Design review of a minibinder against a Chloracidobacterium CoA-binding protein

The site on this CoA-binding protein from Chloracidobacterium posed a problem of mixed chemistry. Its helices and loops presented nonpolar side chains among arginines and carboxylates, so a binder had to cover the greasy surface while leaving the nearby charges paired or solvated.

Target sequence: MAWIFERCRRIAVVGLSSKPDRASYGVSRFMLEWGYDIVPVNPMETEVFGRTSHPDLASVPGEIDLVNVFRRSEDAPPIVEAAIAKGAKALWLQLGVVHPSIQRARDAGLRVIADRCLMIERQRLA

Starting binder, 89 residues: NNKEFFEKMEEVIEKVRENPNMTYEELKKEVEKVYKEVGLSEKEIKELMEAFEDEKKYLEKEYKGISENKLLVQLMGGPAVFPVYLRLR

Predicted starting complex, target first:
Amino acid sequence: MAWIFERCRRIAVVGLSSKPDRASYGVSRFMLEWGYDIVPVNPMETEVFGRTSHPDLASVPGEIDLVNVFRRSEDAPPIVEAAIAKGAKALWLQLGVVHPSIQRARDAGLRVIADRCLMIERQRLA
Amino acid sequence: NNKEFFEKMEEVIEKVRENPNMTYEELKKEVEKVYKEVGLSEKEIKELMEAFEDEKKYLEKEYKGISENKLLVQLMGGPAVFPVYLRLR
Repeated sequence: MAWIFERCRRIAVVGLSSKPDRASYGVSRFMLEWGYDIVPVNPMETEVFGRTSHPDLASVPGEIDLVNVFRRSEDAPPIVEAAIAKGAKALWLQLGVVHPSIQRARDAGLRVIADRCLMIERQRLA
Repeated sequence: NNKEFFEKMEEVIEKVRENPNMTYEELKKEVEKVYKEVGLSEKEIKELMEAFEDEKKYLEKEYKGISENKLLVQLMGGPAVFPVYLRLR
């Protein structure tokens, strides 16, 4: 866990909402305040936090260190494959998101966290 | 302070994980207890719990068929925590 926070600066957030009441908004806002670079990935958004939202992970220009996922567990497989293809260092599925497909990411060399909150774990290590 | 708040909220998350039959009403009581312990006013707690209820309804609609345990876990993943973090930071 500490490795991820030390080595990952640019975080693609899949499912990032512009609505303040959503978990994805609050967690990503917290990570921005901590100093991480947040890249919204959500086809239903055009912009979040003043940053362009991309329709999918493949559309994001440049390298991504960490893929943070706020999607249904059943929607995980294509996101897992996209994270591998993008060459991400880590994949992080939020609280309540678990799927067997994440083993594919581990086998490909990604650090994988699931069913944990990025915000809570960042604060724990502070 | 925020460190104490996050530690207490982590304990609530563990209760949800350890008790798959925990109800939403039980979660509310645990969350309200932490809010009182960190010094939020009754007015602030009421507003936060109203927003908490609204998010629960959103998740039930968005994630049709979601189990109650998964719903409770997701509520702890930001909605219960971030607004209080803002007040305490």

Every structure and binding outcome here came from prediction, and none was measured. In the starting model, the binder's first helix lay along target M119, I120 and Q123. Its third helix met target R22, its fourth met target L95, and its fifth covered target F30 and its neighbours. Each variant was built on and compared with the parent, the best design up to that point.

Variant 1. Against the starting design, Y63E with P79I won on predicted affinity. Both positions lay in binder loops. E63 kept the tyrosine's contact with target R72 and offered a complementary charge, although no salt bridge appeared. Position 79 moved from target A23 to D21, and binder Q74 gained a hydrogen bond to the backbone of target L95. Either replacement could have supplied the gain, and both were carried forward.

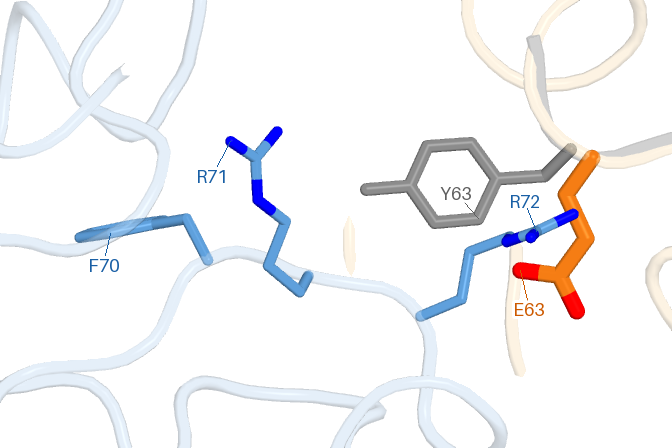
Y63E beside target F70, R71 and R72, with the old side chain gray, the new one orange and target residues blue. In every panel, a dashed line is a polar contact in that particular model; the text counts only contacts that most of the models share.

Variant 2. The computed effect of F6V with Q74R was strongly unfavorable for binding. In the parent, F6 on helix 1 rested against target M119, I120 and Q123, and Q74 on helix 4 bonded to the target L95 backbone. Valine plausibly covered too little of the nonpolar patch, but the variant had no reliable pose in which to check this.

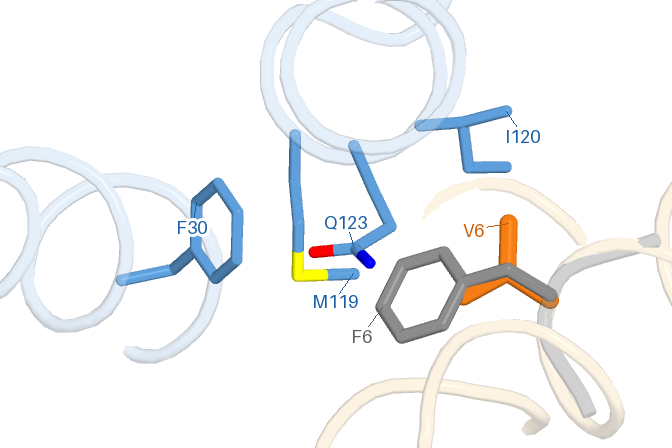
F6V with target F30, M119, I120 and Q123.

Variant 3. E63Y and Q74D, when modelled in the parent, seemed highly unfavorable to binding. Tyrosine returned to the loop beside target R72, and the complex became uncertain. The starting design had accommodated that tyrosine, so suspicion fell more on aspartate, which is shorter than glutamine and cannot donate a side-chain hydrogen bond to the target L95 backbone.

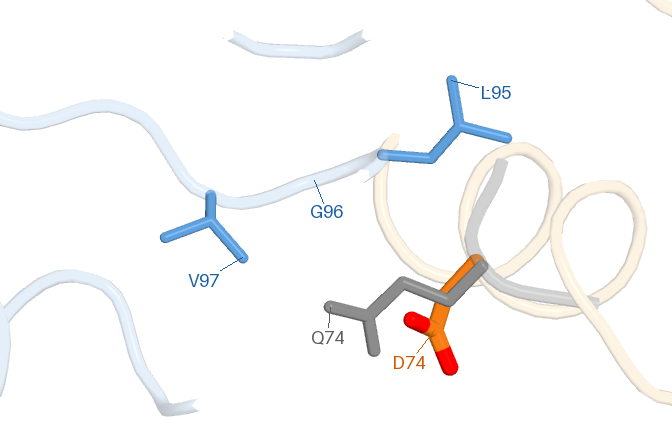
Q74D with target L95, G96 and V97.

Variant 4. F6I with R89N was likely a major setback for predicted binding. Isoleucine removed the ring that lay against target M119 and I120, while asparagine removed the charge that paired the binder's last residue with target E33. No dependable pose emerged, and the two costs could not be separated.

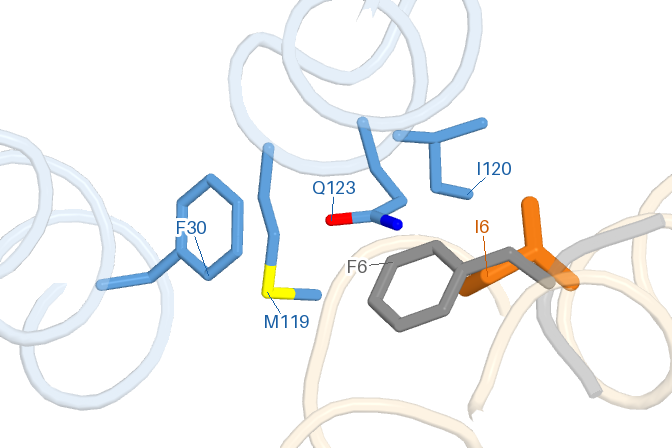
F6I with target F30, M119, I120 and Q123.

Variant 5. With E55K and Y58N, predicted recognition of the target was far poorer. Both parent residues, on helix 3, had leaned on target R22, with E55 forming a salt bridge. The variant's placement was unresolved, but lysine would be expected to repel the arginine, and asparagine to offer it less surface than a ring.

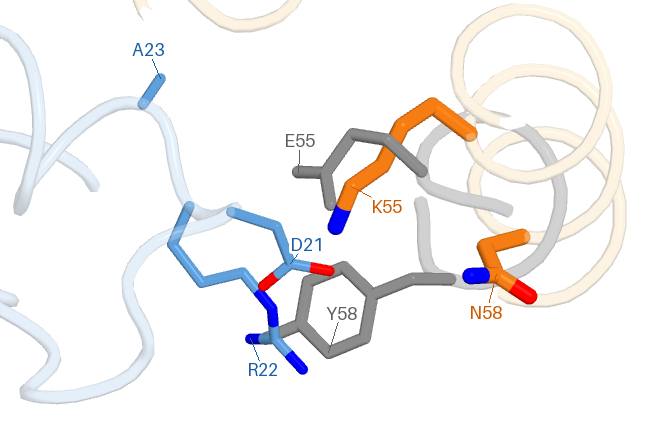
E55K and Y58N with target D21, R22 and A23.

Variant 6. Swapped into the parent, R17M and Y58E severely impaired modelled binding. R17 on helix 1 had held target D115 by a salt bridge and a hydrogen bond to its backbone, neither of which methionine could reproduce. Glutamate at 58 suited target R22 in charge but gave up the aromatic face. No trustworthy pose showed which loss mattered.

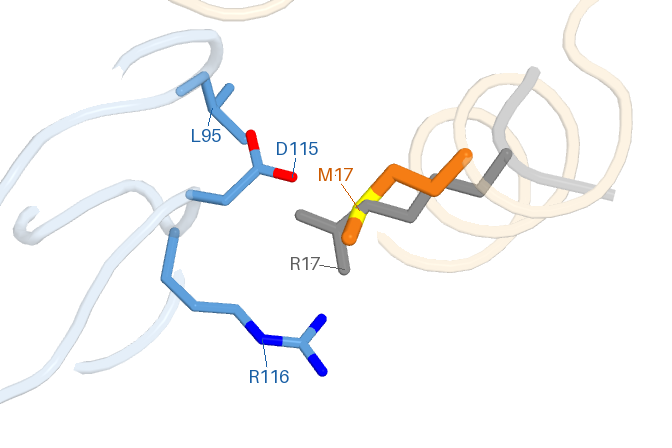
R17M with target L95, D115 and R116.

Variant 7. Against the parent, R17Y with E55D lost heavily on predicted affinity. Tyrosine removed the positive partner of target D115, and aspartate kept the charge facing target R22 on a shorter arm. Both salt bridges may have suffered, although the binder could not be placed with confidence.

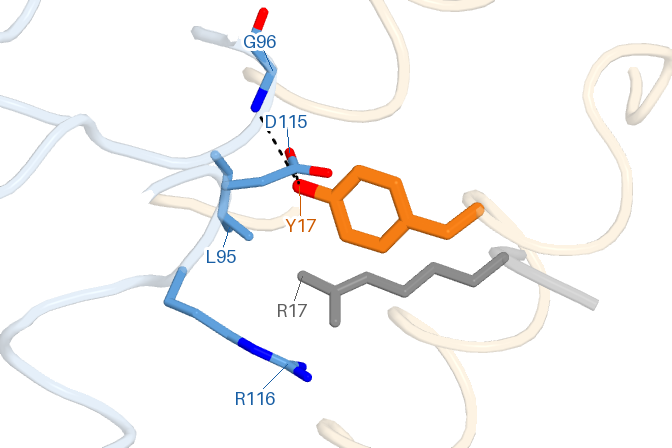
R17Y with target L95, G96, D115 and R116.

Variant 8. For M76R with I79V, the predicted effect on binding was very unfavorable. M76 on helix 4 had only grazed target L95 and I120, but arginine there would bring a charge into nonpolar surroundings. Valine trimmed the loop residue lying against target D21. Without a credible pose, either explanation remained tentative.

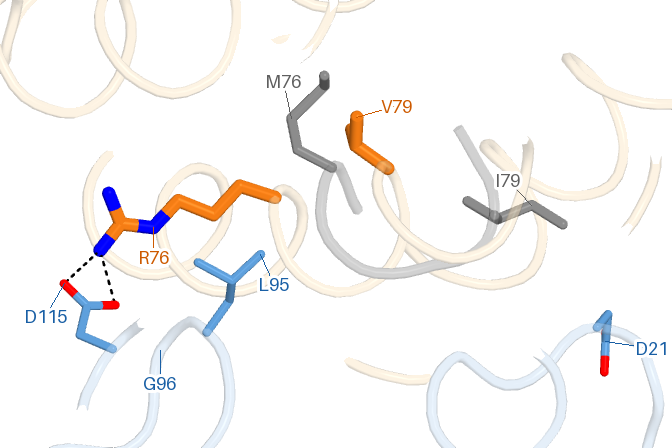
M76R and I79V with target D21, L95, G96 and D115.

Variant 9. E55K and Y58W, placed in the parent, appeared deeply unfavorable to computed binding. Keeping an aromatic ring at 58 did not secure a settled pose. The feature shared with variant 5 was a reversed charge beside target R22, which implicated binder K55, though it was never tested alone.

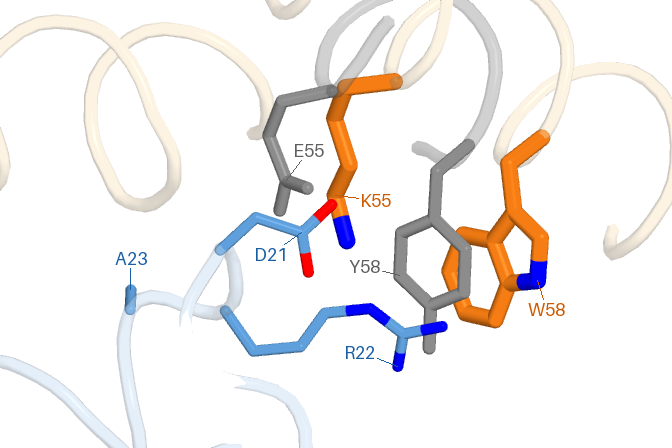
E55K and Y58W with target D21, R22 and A23.

Variant 10. E10Y with G77W was predicted to be a severe setback. E10 on helix 1 had contacted target I120 and paired with target R124, a salt bridge unavailable to tyrosine. G77 on helix 4 had skimmed target A23, V27, L95, C117 and M119, suggesting little room for an indole. The variant's own contacts were too uncertain to read.

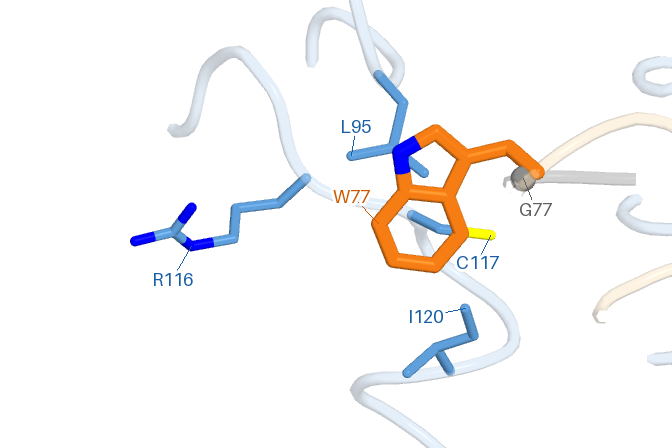
G77W laid onto the parent's pose, with target L95, R116, C117 and I120.

Variant 11. With E63N and I79M, modelled recognition was much poorer. The new loop residues still met target R72 and D21, respectively, but binder K70 left target G96 and binder Q74 lost its hydrogen bond to target L95. Removing the charge near target R72 may have contributed, yet these modest changes did not fully explain so large a drop.

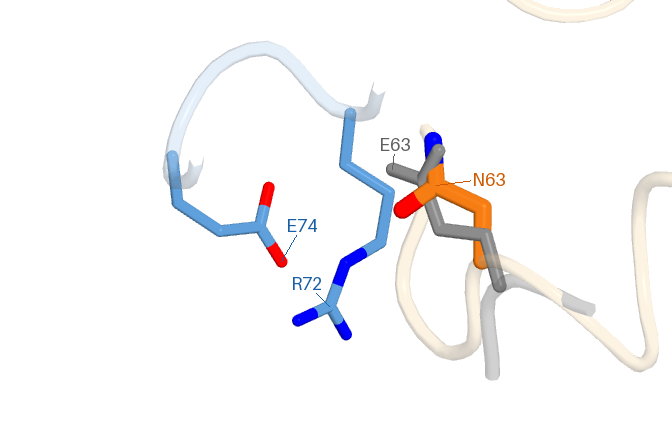
E63N with target R72 and E74.

Variant 12. Introduced into the parent, N2V and R17K boosted predicted binding. At the start of helix 1, valine settled against target Q123, where asparagine had made no steady contact. Lysine kept both interactions with target D115 without the arginine's close approach to the like-charged target R116. Binder I13 gained contact with target L95, while binder Q74 lost its hydrogen bond there. Added packing, reduced repulsion or both could have helped, and this variant became the parent.

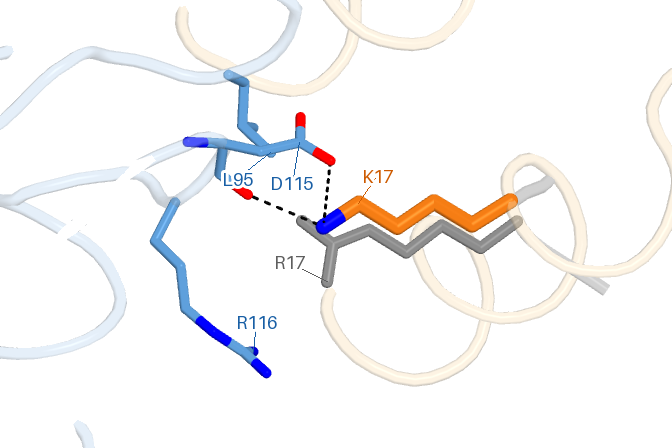
R17K with target L95, D115 and R116.

Variant 13. Against the new parent, F6L with G78I lost by a wide margin on computed affinity. Leucine retained target M119 and Q123 but missed I120, and the loop isoleucine only brushed target D21 and A23. The pose shifted, costing binder V2, E55 and I79 their packing and bringing binder E10 near the like-charged target E121. New contacts from binder K3 and V73 apparently did not compensate.

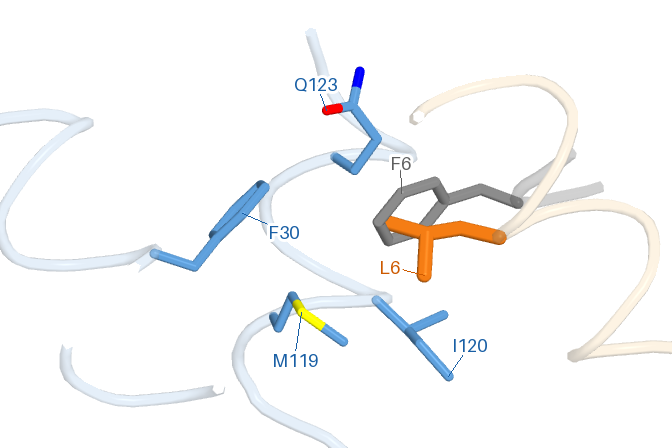
F6L with target F30, M119, I120 and Q123.

Variant 14. The modelled effect of K64G with L86Y was sharply unfavorable for binding. Loop position 64 made no lasting target contact in either form. On helix 5, L86 had hardly reached target E33, whereas tyrosine lay against target R29 and hydrogen-bonded to the F30 backbone. Binder F82 moved from target R29 and F30 toward D21 and R22, and binder Y85 lost its bond to target E33. The new ring may have crowded out a more valuable one.

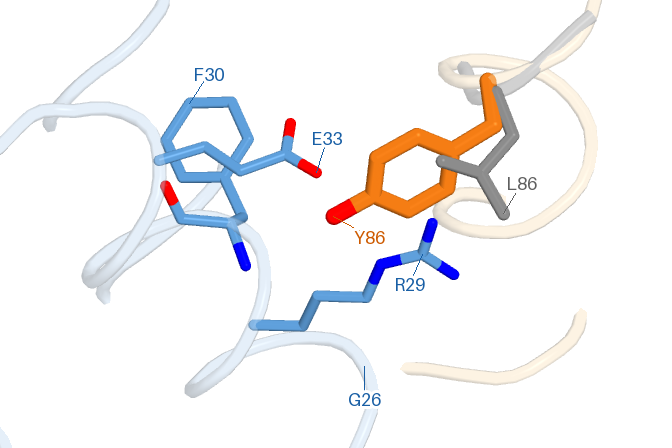
L86Y with target G26, R29, F30 and E33.

Variant 15. K70Q and P83K, set into the parent, seemed strongly unfavorable to predicted binding. Glutamine loosened the contact between helix 4 and target G96. On helix 5, lysine formed a salt bridge with target D21 where proline had had no steady partner. However, binder E55 lost its packing against target R22, and binder Y85 its bond to target E33, so the proline may have helped position that helix.

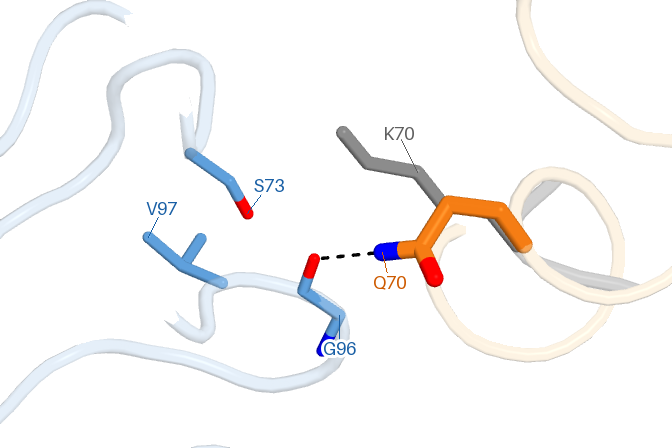
K70Q with target S73, G96 and V97.

Variant 16. K70Q with L86Y was likely a large setback for modelled binding. Binder Q70 again made only glancing contact with target G96, while Y86 met target R29 and bonded to the backbones of G26 and F30. Binder F82 was displaced as in variant 14, and binder E55 lost its packing against target R22. The added hydrogen bonds apparently did not repay these losses.

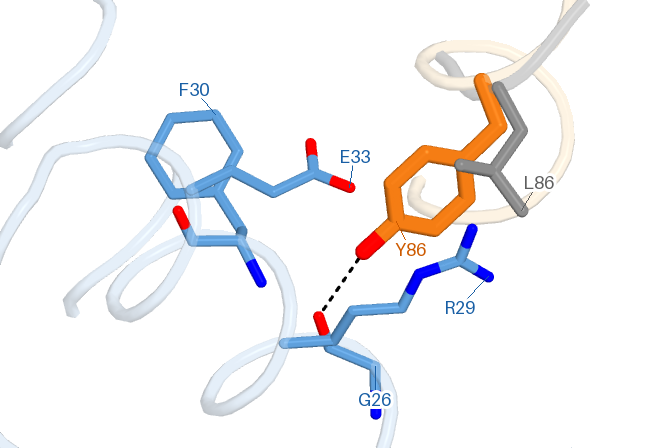
L86Y beside target G26, R29, F30 and E33.

Variant 17. With Y58D and L86Y, computed recognition was far poorer. Aspartate scarcely reached target R22, and although binder E62 paired with that arginine, binder E55 drifted toward the like-charged target D21. Binder Y86 again lay on target R29, and binder F82 lost target R29 and F30. That recurrence with different accompanying replacements pointed to L86Y as the source of the displacement.

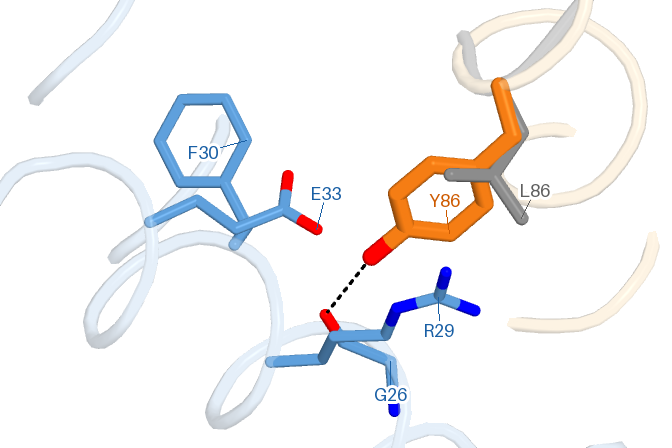
L86Y near target G26, R29, F30 and E33.

Variant 18. Swapped into the parent, Y58E and F82L greatly impaired predicted binding. F82 on helix 5 had spanned target G26, R29, F30 and M119, of which leucine kept only G26. Binder positions 55 and 58 no longer lay closely against target R22, despite a new salt bridge to it from binder E62. Aromatic surface seemed hard to replace, though neither loss was isolated.

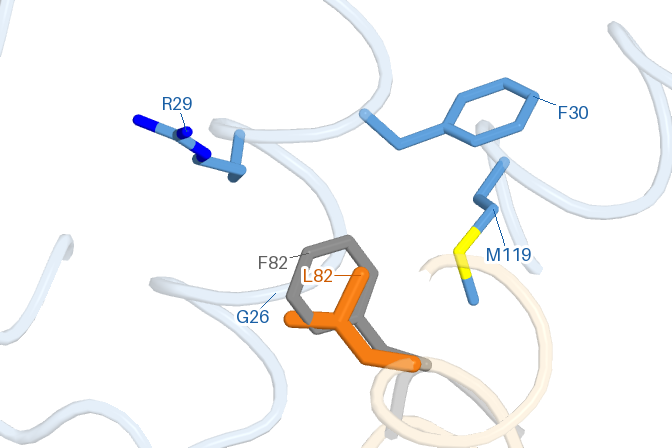
F82L with target G26, R29, F30 and M119.

Variant 19. Against the parent, V2K with F82L lost badly on predicted affinity. Lysine gave up the valine's contact with target Q123, and leucine again held only target G26. Packing of binder E55 against target R22, and of binder E63 against target R72, also lapsed. As in variant 18, binder E10 approached target E121, suggesting that shrinking position 82 disturbed distant parts of the interface.

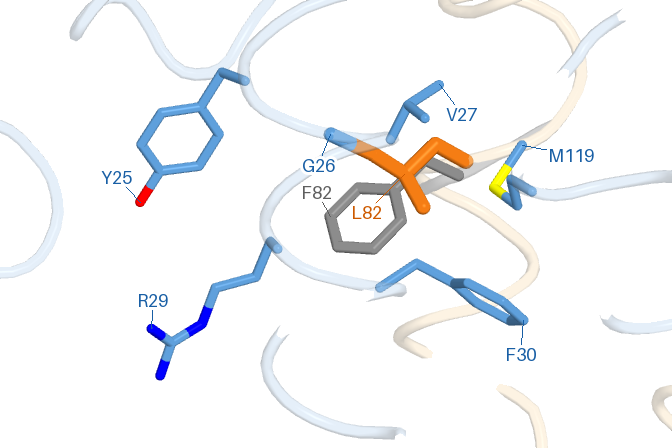
F82L with target Y25, G26, V27, R29, F30 and M119.

The best design overall was variant 12, which carried N2V, R17K, Y63E and P79I. It was predicted to bind far better than the starting design, with a confidently modelled interface.

Final sequence: NVKEFFEKMEEVIEKVKENPNMTYEELKKEVEKVYKEVGLSEKEIKELMEAFEDEKKYLEKEEKGISENKLLVQLMGGIAVFPVYLRLR

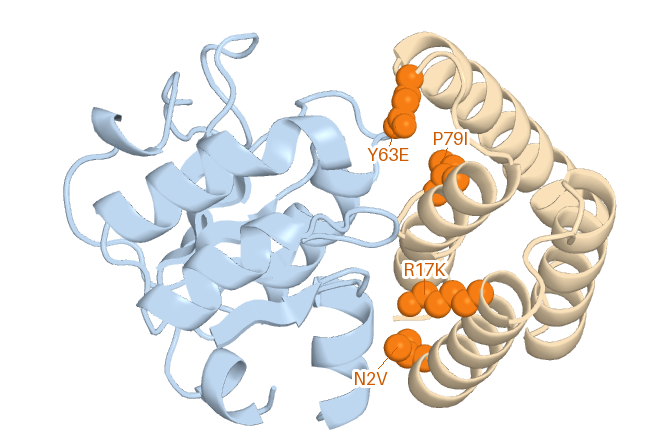
The whole final complex, with the target pale blue, the binder pale orange and side chains that differ from the start as orange spheres.

The predictions favored a binder with aromatic cover for the target's nonpolar surface: F6 against target M119, I120 and Q123, and F82 across target G26, R29, F30 and M119. Every variant with an aliphatic replacement at either position fared much worse. Binder I13 and V73 against target L95, V81 against target M119, and Y85 against target F30 extended this cover but were never varied.

Around that surface, the predictions favored complementary charge together with close packing. Target R22 was best served by an acid and a ring, binder E55 and Y58. The preferred design also set K17 against target D115, E63 against target R72 and R89 against target E33, with V2, K70 and I79 resting on target Q123, G96 and D21, respectively.

The predictions disfavored variants with a positive charge at binder position 55 or 76, a neutral residue at 17, a charged one at 74, a smaller polar one at 58, or bulk in place of G77 or G78. They also disfavored new polar contacts that came at the expense of established ones, as with L86Y and P83K. Because all replacements were made in pairs, each single-position preference remained an inference.